# Designing a nanobody against PI4KG6

The target is phosphatidylinositol 4-kinase gamma 6 (PI4KG6) from Arabidopsis thaliana.

Target sequence: GVEPIPVNGGLGGAYYFRDEKGQSVAIVKPTDEEPFAPNNPKGFVGKALGQPGLKPSVRVGETGFREVAAYLLDYDHFANVPPTALVKITHSVFNVNDGMDGNKSREKKKLVSSKIASFQKFVPHDFDASDHGTSSFPVASVHRIGILDIRILNTDRHGGNLLVKKLDDGGVGRFGQVELIPIDHGLCLPETLEDPYFEWIHWPQASIPFSEEELDYIQSLDPVKDCEMLRRELPMIREACLRVLVLCTVFLKEAAVFGLCLAEIGEMMTREFRAGEEEPSELEMLCIEAKRLTTEQDVLSP

Starting nanobody, numbered sequentially along the chain: EVQLVESGGGLVQPGGSLTLSCAASGFTVSEDYLAWYRQAPGKKRELVAGIYDSGSTVYMDSVKGRFTISRDNAKNSVYLQMNSLRAEDTAVYYCAAGYSWDSLYEEGFDYWGQGTLVTVSS

This is the structural model for those sequences.
Amino acid sequence: GVEPIPVNGGLGGAYYFRDEKGQSVAIVKPTDEEPFAPNNPKGFVGKALGQPGLKPSVRVGETGFREVAAYLLDYDHFANVPPTALVKITHSVFNVNDGMDGNKSREKKKLVSSKIASFQKFVPHDFDASDHGTSSFPVASVHRIGILDIRILNTDRHGGNLLVKKLDDGGVGRFGQVELIPIDHGLCLPETLEDPYFEWIHWPQASIPFSEEELDYIQSLDPVKDCEMLRRELPMIREACLRVLVLCTVFLKEAAVFGLCLAEIGEMMTREFRAGEEEPSELEMLCIEAKRLTTEQDVLSP
Amino acid sequence: EVQLVESGGGLVQPGGSLTLSCAASGFTVSEDYLAWYRQAPGKKRELVAGIYDSGSTVYMDSVKGRFTISRDNAKNSVYLQMNSLRAEDTAVYYCAAGYSWDSLYEEGFDYWGQGTLVTVSS
């Protein structure tokens, strides 16, 4: 088919794959072209696959299965995550840096290697949330994306990772209707509780209470079934990631029953900077106290 | 220095059993992806079995139900229990470990053993 096009933005390797008419149909991100990975095409090299990456709790080369996990956890397309899969692809467009495999540069240019990559359906869009006023975004869309972000402890939900598509068929009175599409989930499901980044905390929609439909969805979530599904579909996923998923899902379910809104829940998960130091989040403090009580119970048990 | 050392290979009759062991030194296997590969004469090296951090396992079709991969993190070791051995299982068996989750690539494993020969013959 038509040759893939390298994506100019971002810190890692990414490629638009196109149909025979030249229209993008997928975005492909090889795992060995991530930031710090050996074949990163943008100069951000220096680590081996499996070493701590940009986030200490997300290892280099492991963002691809996290992309797929976010899609698989998005039951009924509730948050509108585009279809995503891990694939094995061989293509000459993929980057190979000097020193990989020990070959000379001329021989390296002829090398075509198989790569594991995330393969995500391309969604046509008009801009991202960083280039658009946020107050007009549908409340339900912000809530649904935020619910997913909480469950997966997303450390990178900024406006650049929310695509905005105008729902426009040319009619007057349809201005301001948009569809939000969350992307770039590679820095979710860290191996420990880490400081999340939820830009939506400050958006007016996040302060509106959850709807009955949203509360029903939250209460239907089952983190044990989530883990069983992820172990089956993504057997490479680390148990530490799954423990974070369970913790965050349980917290979401309890907080929602208590009546907290999206913003309040996100604030409890976020670390604060006080007196020149970063403080554990309220959620982290709850976990520390729970661990302390469990240890005291074990010592006191006959 | 970092090493993987296989043991337990040898000559066995068809239908017999062997247990292969692989001991790691210089690193801890507890969060690594571990695998057994084999290479028969004149053949490409192929994945036999793999085990992930989650405890999930994968097997090549021809060994499924006969071979069992396991890990013992306390002994820093990985094992391959081989039952109902056939002549076609004759190969050099290699232990592999690494940070890479991709058991489909030989390059995805950071450490490889020297191999242990398993011969299945009458």

Nothing here is measured experimentally; all structures and binding effects are computational predictions.

## Mutant 1

Problem: If the binder had serine in place of Asp53, glycine in place of Ser54 and proline in place of Ser100, would it hold the target more firmly?

Solution: No, it is predicted to do just as poorly. Neither it nor the starting design settles into a reliable pose, so we have no contacts to compare. We keep the start.

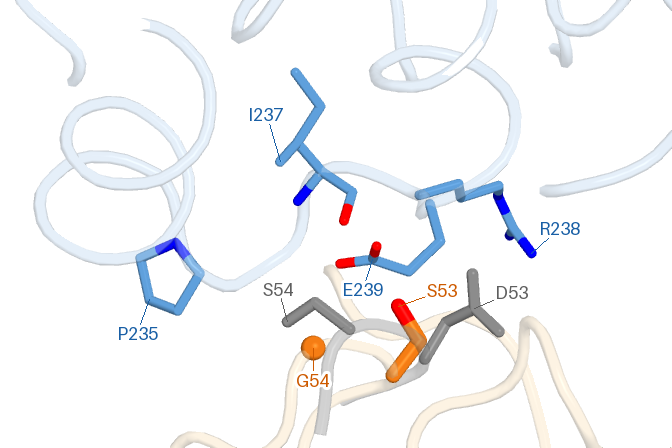
Binder positions 53 and 54 become serine and glycine, with old side chains gray, new ones orange, and target Pro235, Ile237, Arg238 and Glu239 blue. Dashes in these pictures mark polar contacts in a single prediction; only those that persist from model to model count as bonds in the text.

## Mutant 2

Problem: Do serine in place of Asp53, glycine in place of Ser54 and phenylalanine in place of Tyr105 tend to improve or spoil the nanobody's binding?

Solution: They seem to do neither in the prediction. The binder still finds no convincing position on the target, and we stay with the start.

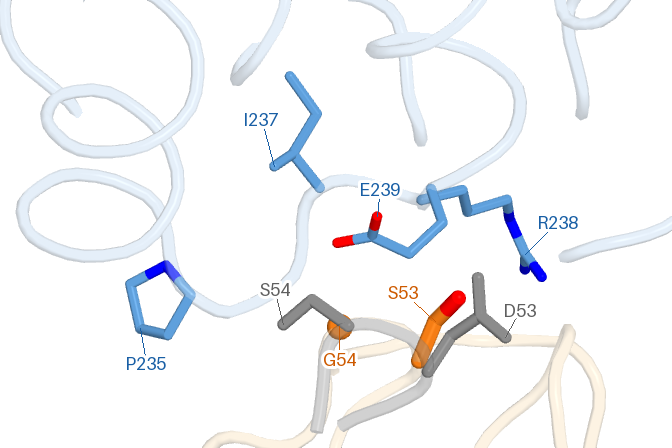
Serine and glycine replace binder Asp53 and Ser54, shown with target Pro235, Ile237, Arg238 and Glu239.

## Mutant 3

Problem: Good or bad for binding: serine in place of Asp53, threonine in place of Asp102 and tyrosine in place of Glu106 in the binder?

Solution: Good, the model predicts, and a credible pose appears. In the binder's CDR3 loop, Tyr106 lies against target Ile116 and hydrogen-bonds to its backbone, while Thr102 grazes target Thr31 and Leu49. Ser53, in CDR2, rests on target Arg238.

An aromatic ring plausibly suits hydrophobic isoleucine better than a carboxylate does, but three negative charges leave together, so no single mutation earns the credit. All three carry forward.

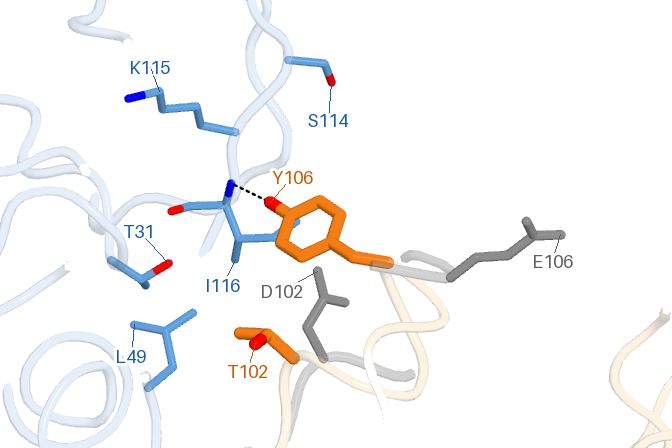
Tyrosine and threonine replace binder Glu106 and Asp102, shown with target Thr31, Leu49, Lys115 and Ile116.

## Mutant 4

Problem: With only glycine in place of Ser54, would the best design so far hold on more firmly?

Solution: No, it is predicted to hold about as firmly as before. Binder Ser54 hydrogen-bonds to the backbone of target Pro235, whereas glycine merely brushes target Arg231 and Glu239. That bond apparently brings little net benefit. Serine stays.

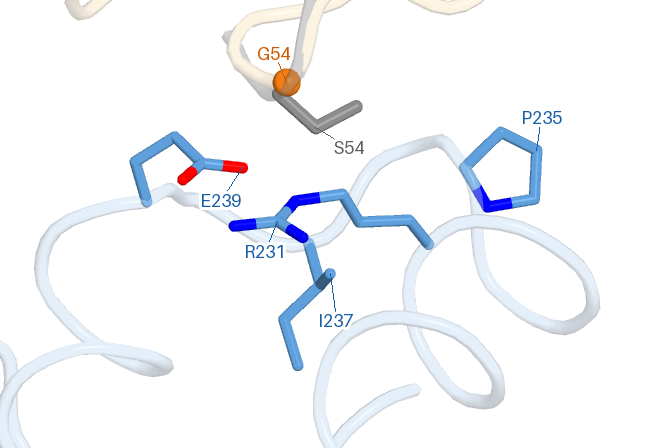
Glycine replaces binder Ser54, shown with target Arg231, Pro235, Ile237 and Glu239.

## Mutant 5

Problem: Can you tell whether glycine in place of Ser54, glutamate in place of Ser103 and glutamate in place of Tyr106 improve or spoil the nanobody's binding?

Solution: They tend to spoil predicted binding, and we drop them. The pose becomes unreliable. Glycine alone is tolerated and binder Ser103 has no lasting contact, so suspicion falls on removing the tyrosine from target Ile116, though the added negative charge may also matter.

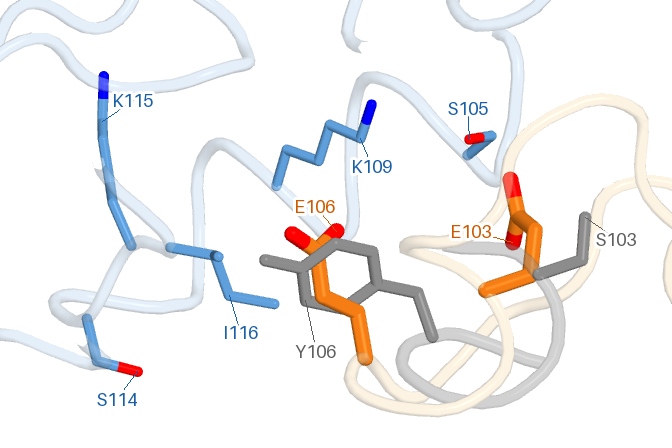
Glutamates replace binder Tyr106 and Ser103, shown with target Lys109, Ser114, Lys115 and Ile116.

## Mutant 6

Problem: Good or bad for binding: asparagine in place of Tyr52 and leucine in place of Trp101 in the binder?

Solution: Very bad, by prediction, and no trustworthy pose survives. Binder Trp101 normally nestles among target Thr31, Glu62, Phe65, Leu86, Ile116 and Met236 and hydrogen-bonds to the backbone of Gly61. Binder Tyr52 covers target Pro235 and Met236.

Leucine lacks tryptophan's broad ring and side-chain hydrogen-bond donor, and asparagine is small and polar. Either could fit this largely nonpolar surface badly. We keep both aromatics.

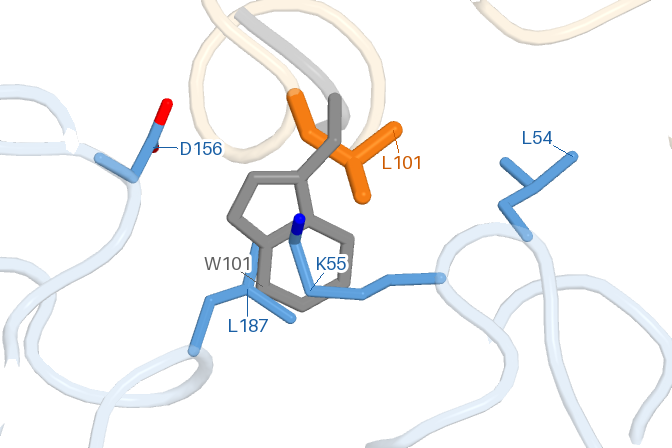
Leucine replaces binder Trp101, with the old binder overlaid on the new pose and target Leu54, Lys55, Asp156 and Leu187 drawn.

## Mutant 7

Problem: Given histidine in place of Ser54 and leucine in place of Tyr99, would the binder grip more firmly?

Solution: No, less firmly in the model, and its placement becomes uncertain. Binder Tyr99 ordinarily leans on target Gly50 and bonds through its backbone to target Arg238. Leucine may fit glycine's flat surface less well than a ring does, or histidine may crowd target Pro235. Neither is kept.

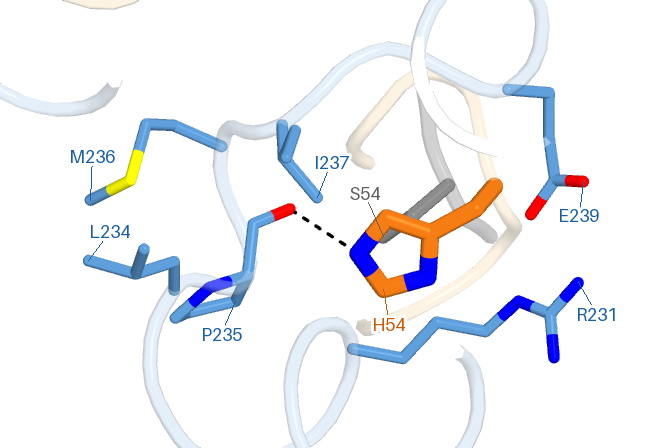
Histidine replaces binder Ser54, shown with target Arg231, Pro235, Met236 and Glu239.

## Mutant 8

Problem: Is the nanobody's binding improved or spoiled by glycine in place of Ser54, threonine in place of Val58 and alanine in place of Met60?

Solution: It is predicted to improve. Binder position 54 trades its bond to target Pro235 for glancing contact with Ile237 and Glu239, and binder Ser53 leaves target Arg238. Position 58 in CDR2 and position 60 in the framework have no stable target contact before or after.

The contacts do not explain the gain, though glycine's neutrality alone suggests that at least one companion contributes. All three join the best design so far.

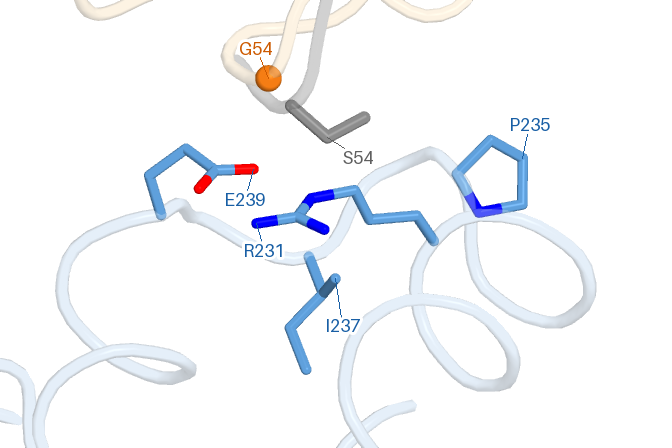
Binder Ser54 becomes glycine, shown with target Arg231, Pro235, Ile237 and Glu239.

## Mutant 9

Problem: Good or bad for binding: lysine in place of Tyr99 and threonine in place of Tyr105 in the binder?

Solution: Very bad, as computed, with no dependable pose left. Beforehand, binder Tyr99 makes a backbone hydrogen bond to target Arg238, and binder Tyr105 presses on target Ile116. Lysine may be repelled by the arginine, and threonine may be too short to reach the isoleucine. Both tyrosines stay.

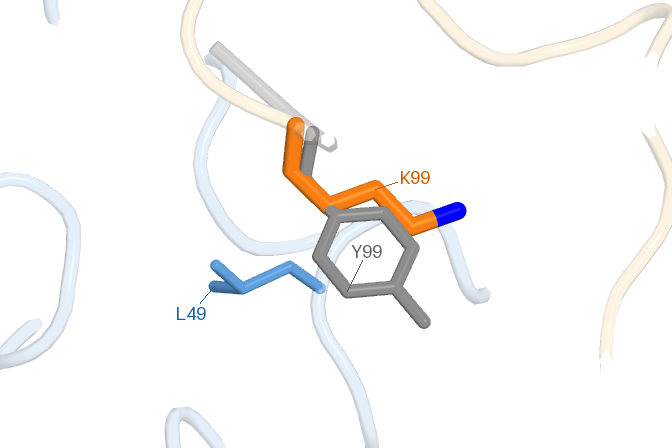
Lysine replaces binder Tyr99, with the old binder overlaid on the new pose and target Leu49 drawn.

## Mutant 10

Problem: Would you expect aspartate in place of Glu31 and methionine in place of Leu34, both in the binder's CDR1, to improve or spoil binding?

Solution: They spoil predicted binding badly, and the pose is no longer credible. Binder Glu31 bonds to target Arg238 through its backbone, which aspartate could also do, and binder Leu34 has no persistent target contact. A disturbed loop is conceivable, but the contacts offer no clear cause. We discard both.

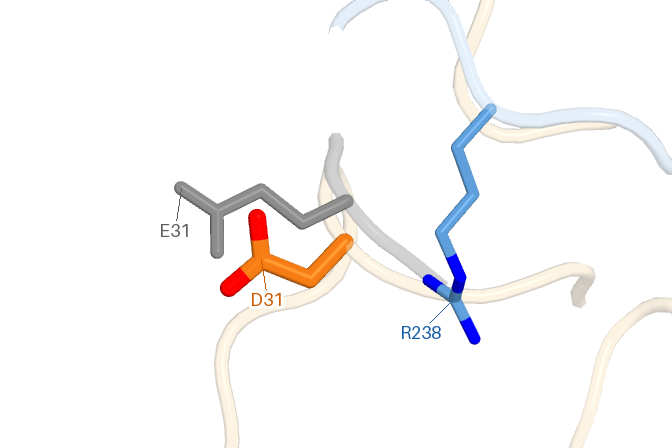
Aspartate replaces binder Glu31, shown with target Arg238.

## Mutant 11

Problem: If the binder carried glutamate in place of Thr28, asparagine in place of Asp32 and glycine in place of Glu107, would it hold more firmly?

Solution: Yes, more firmly, according to the prediction. Yet binder Asp32 forms salt bridges with target Arg59 and Arg238, which asparagine only skims. Binder positions 28 and 107 make no regular contact in either version.

Salt bridges must repay the cost of stripping water from their charges, so these may be worth little, or gains elsewhere may outweigh their loss. All three mutations carry forward.

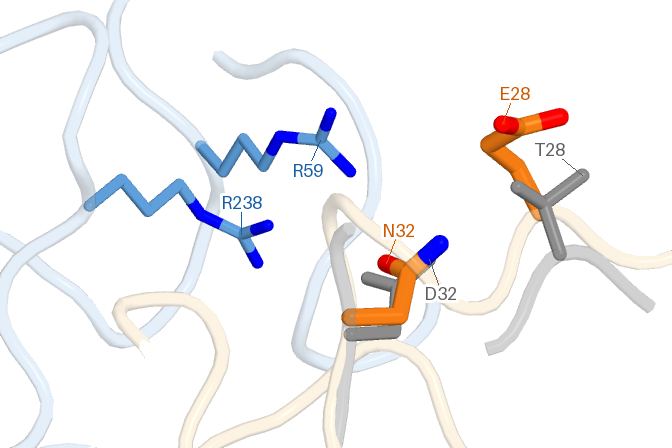
Asparagine and glutamate replace binder Asp32 and Thr28, shown with target Arg59 and Arg238.

## Mutant 12

Problem: Good or bad for binding: glutamine in place of the binder's Asn32?

Solution: Bad, in the prediction. The light contacts with target Arg59 and Arg238 vanish, and binder Tyr99 comes away from target Gly50. Glutamine offers the same amide on a chain one carbon longer, so length seems to matter here. Asparagine stays.

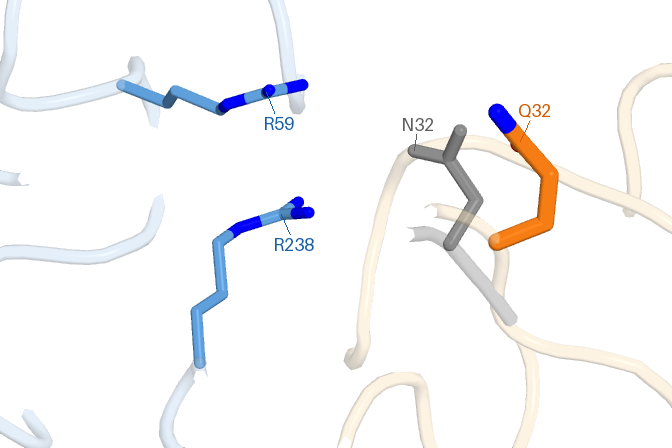
Glutamine replaces binder Asn32, shown with target Arg59 and Arg238.

## Mutant 13

Problem: Do aspartate in place of Glu31 and arginine in place of Thr58 tend to improve or spoil the nanobody's binding?

Solution: They seem to do neither to modelled binding. Binder Asp31 keeps the backbone bond to target Arg238, and position 58 remains without a steady partner. Binder Asn32 gains a hydrogen bond to target Arg238, and binder Ser53 bonds to the backbones of target Met236 and Ile237, without net benefit.

Aspartate's tolerance here casts suspicion on the methionine in mutant 10, although the backgrounds differ. The best design so far is unchanged.

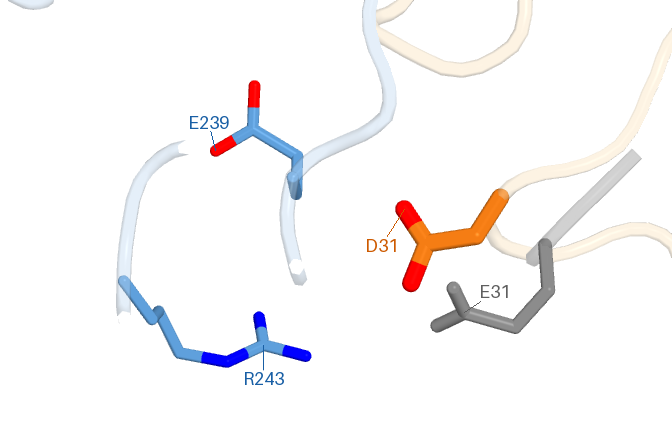
Aspartate replaces binder Glu31, shown with target Glu239 and Arg243.

## Mutant 14

Problem: With glutamate in place of Gly107, would the binder hold on more firmly?

Solution: No, it is expected to hold less firmly. Neither residue steadily touches the target, and binder Thr102 even gains contact with target Ile116, so contacts do not explain the loss. Glycine may let CDR3 bend favorably or avoid an unhelpful charge. This isolated reversal suggests that it contributes to mutant 11's gain, and we keep it.

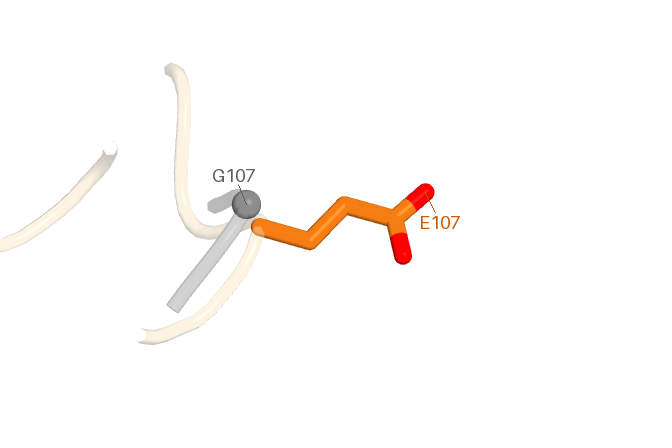
Glutamate replaces binder Gly107, with no target residue near enough to draw.

## What this target wants

The best design overall is mutant 11: EVQLVESGGGLVQPGGSLTLSCAASGFEVSENYLAWYRQAPGKKRELVAGIYSGGSTTYADSVKGRFTISRDNAKNSVYLQMNSLRAEDTAVYYCAAGYSWTSLYYGGFDYWGQGTLVTVSS

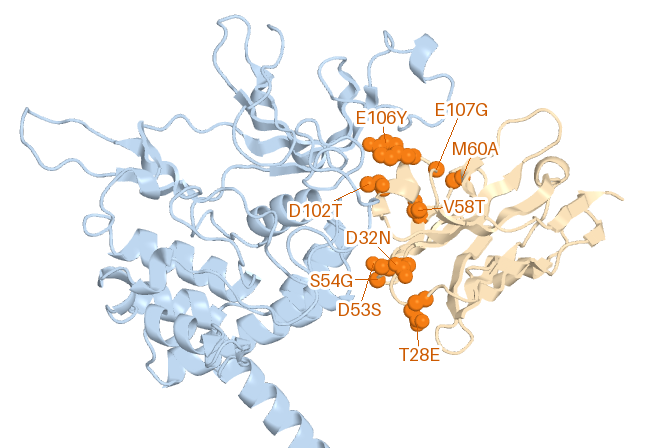
The whole final complex shows the target in pale blue and the binder in pale orange, with side chains that differ from the start as orange spheres.

This design is predicted to bind far better than the start, with moderate confidence in its interface.

The predictions favor an aromatic core on the binder: Trp101 against target Phe65, Ile116 and Met236, Tyr105 and Tyr106 on target Ile116, Tyr52 on target Pro235 and Met236, and Tyr99 on target Gly50. Around it, the backbones of binder Glu31 and Tyr99 hydrogen-bond to target Arg238. Binder Tyr33 rests on that arginine and bonds to the backbone of target Met236, while binder Ser100 meets target Leu49.

Elsewhere on the binder, they favor asparagine over glutamine at 32 and glycine over glutamate at 107, and accept serine or glycine at 54. They disfavor replacing the aromatics with smaller or charged residues, although that evidence comes from combined mutations. Extra hydrogen bonds or salt bridges do not by themselves promise stronger predicted binding.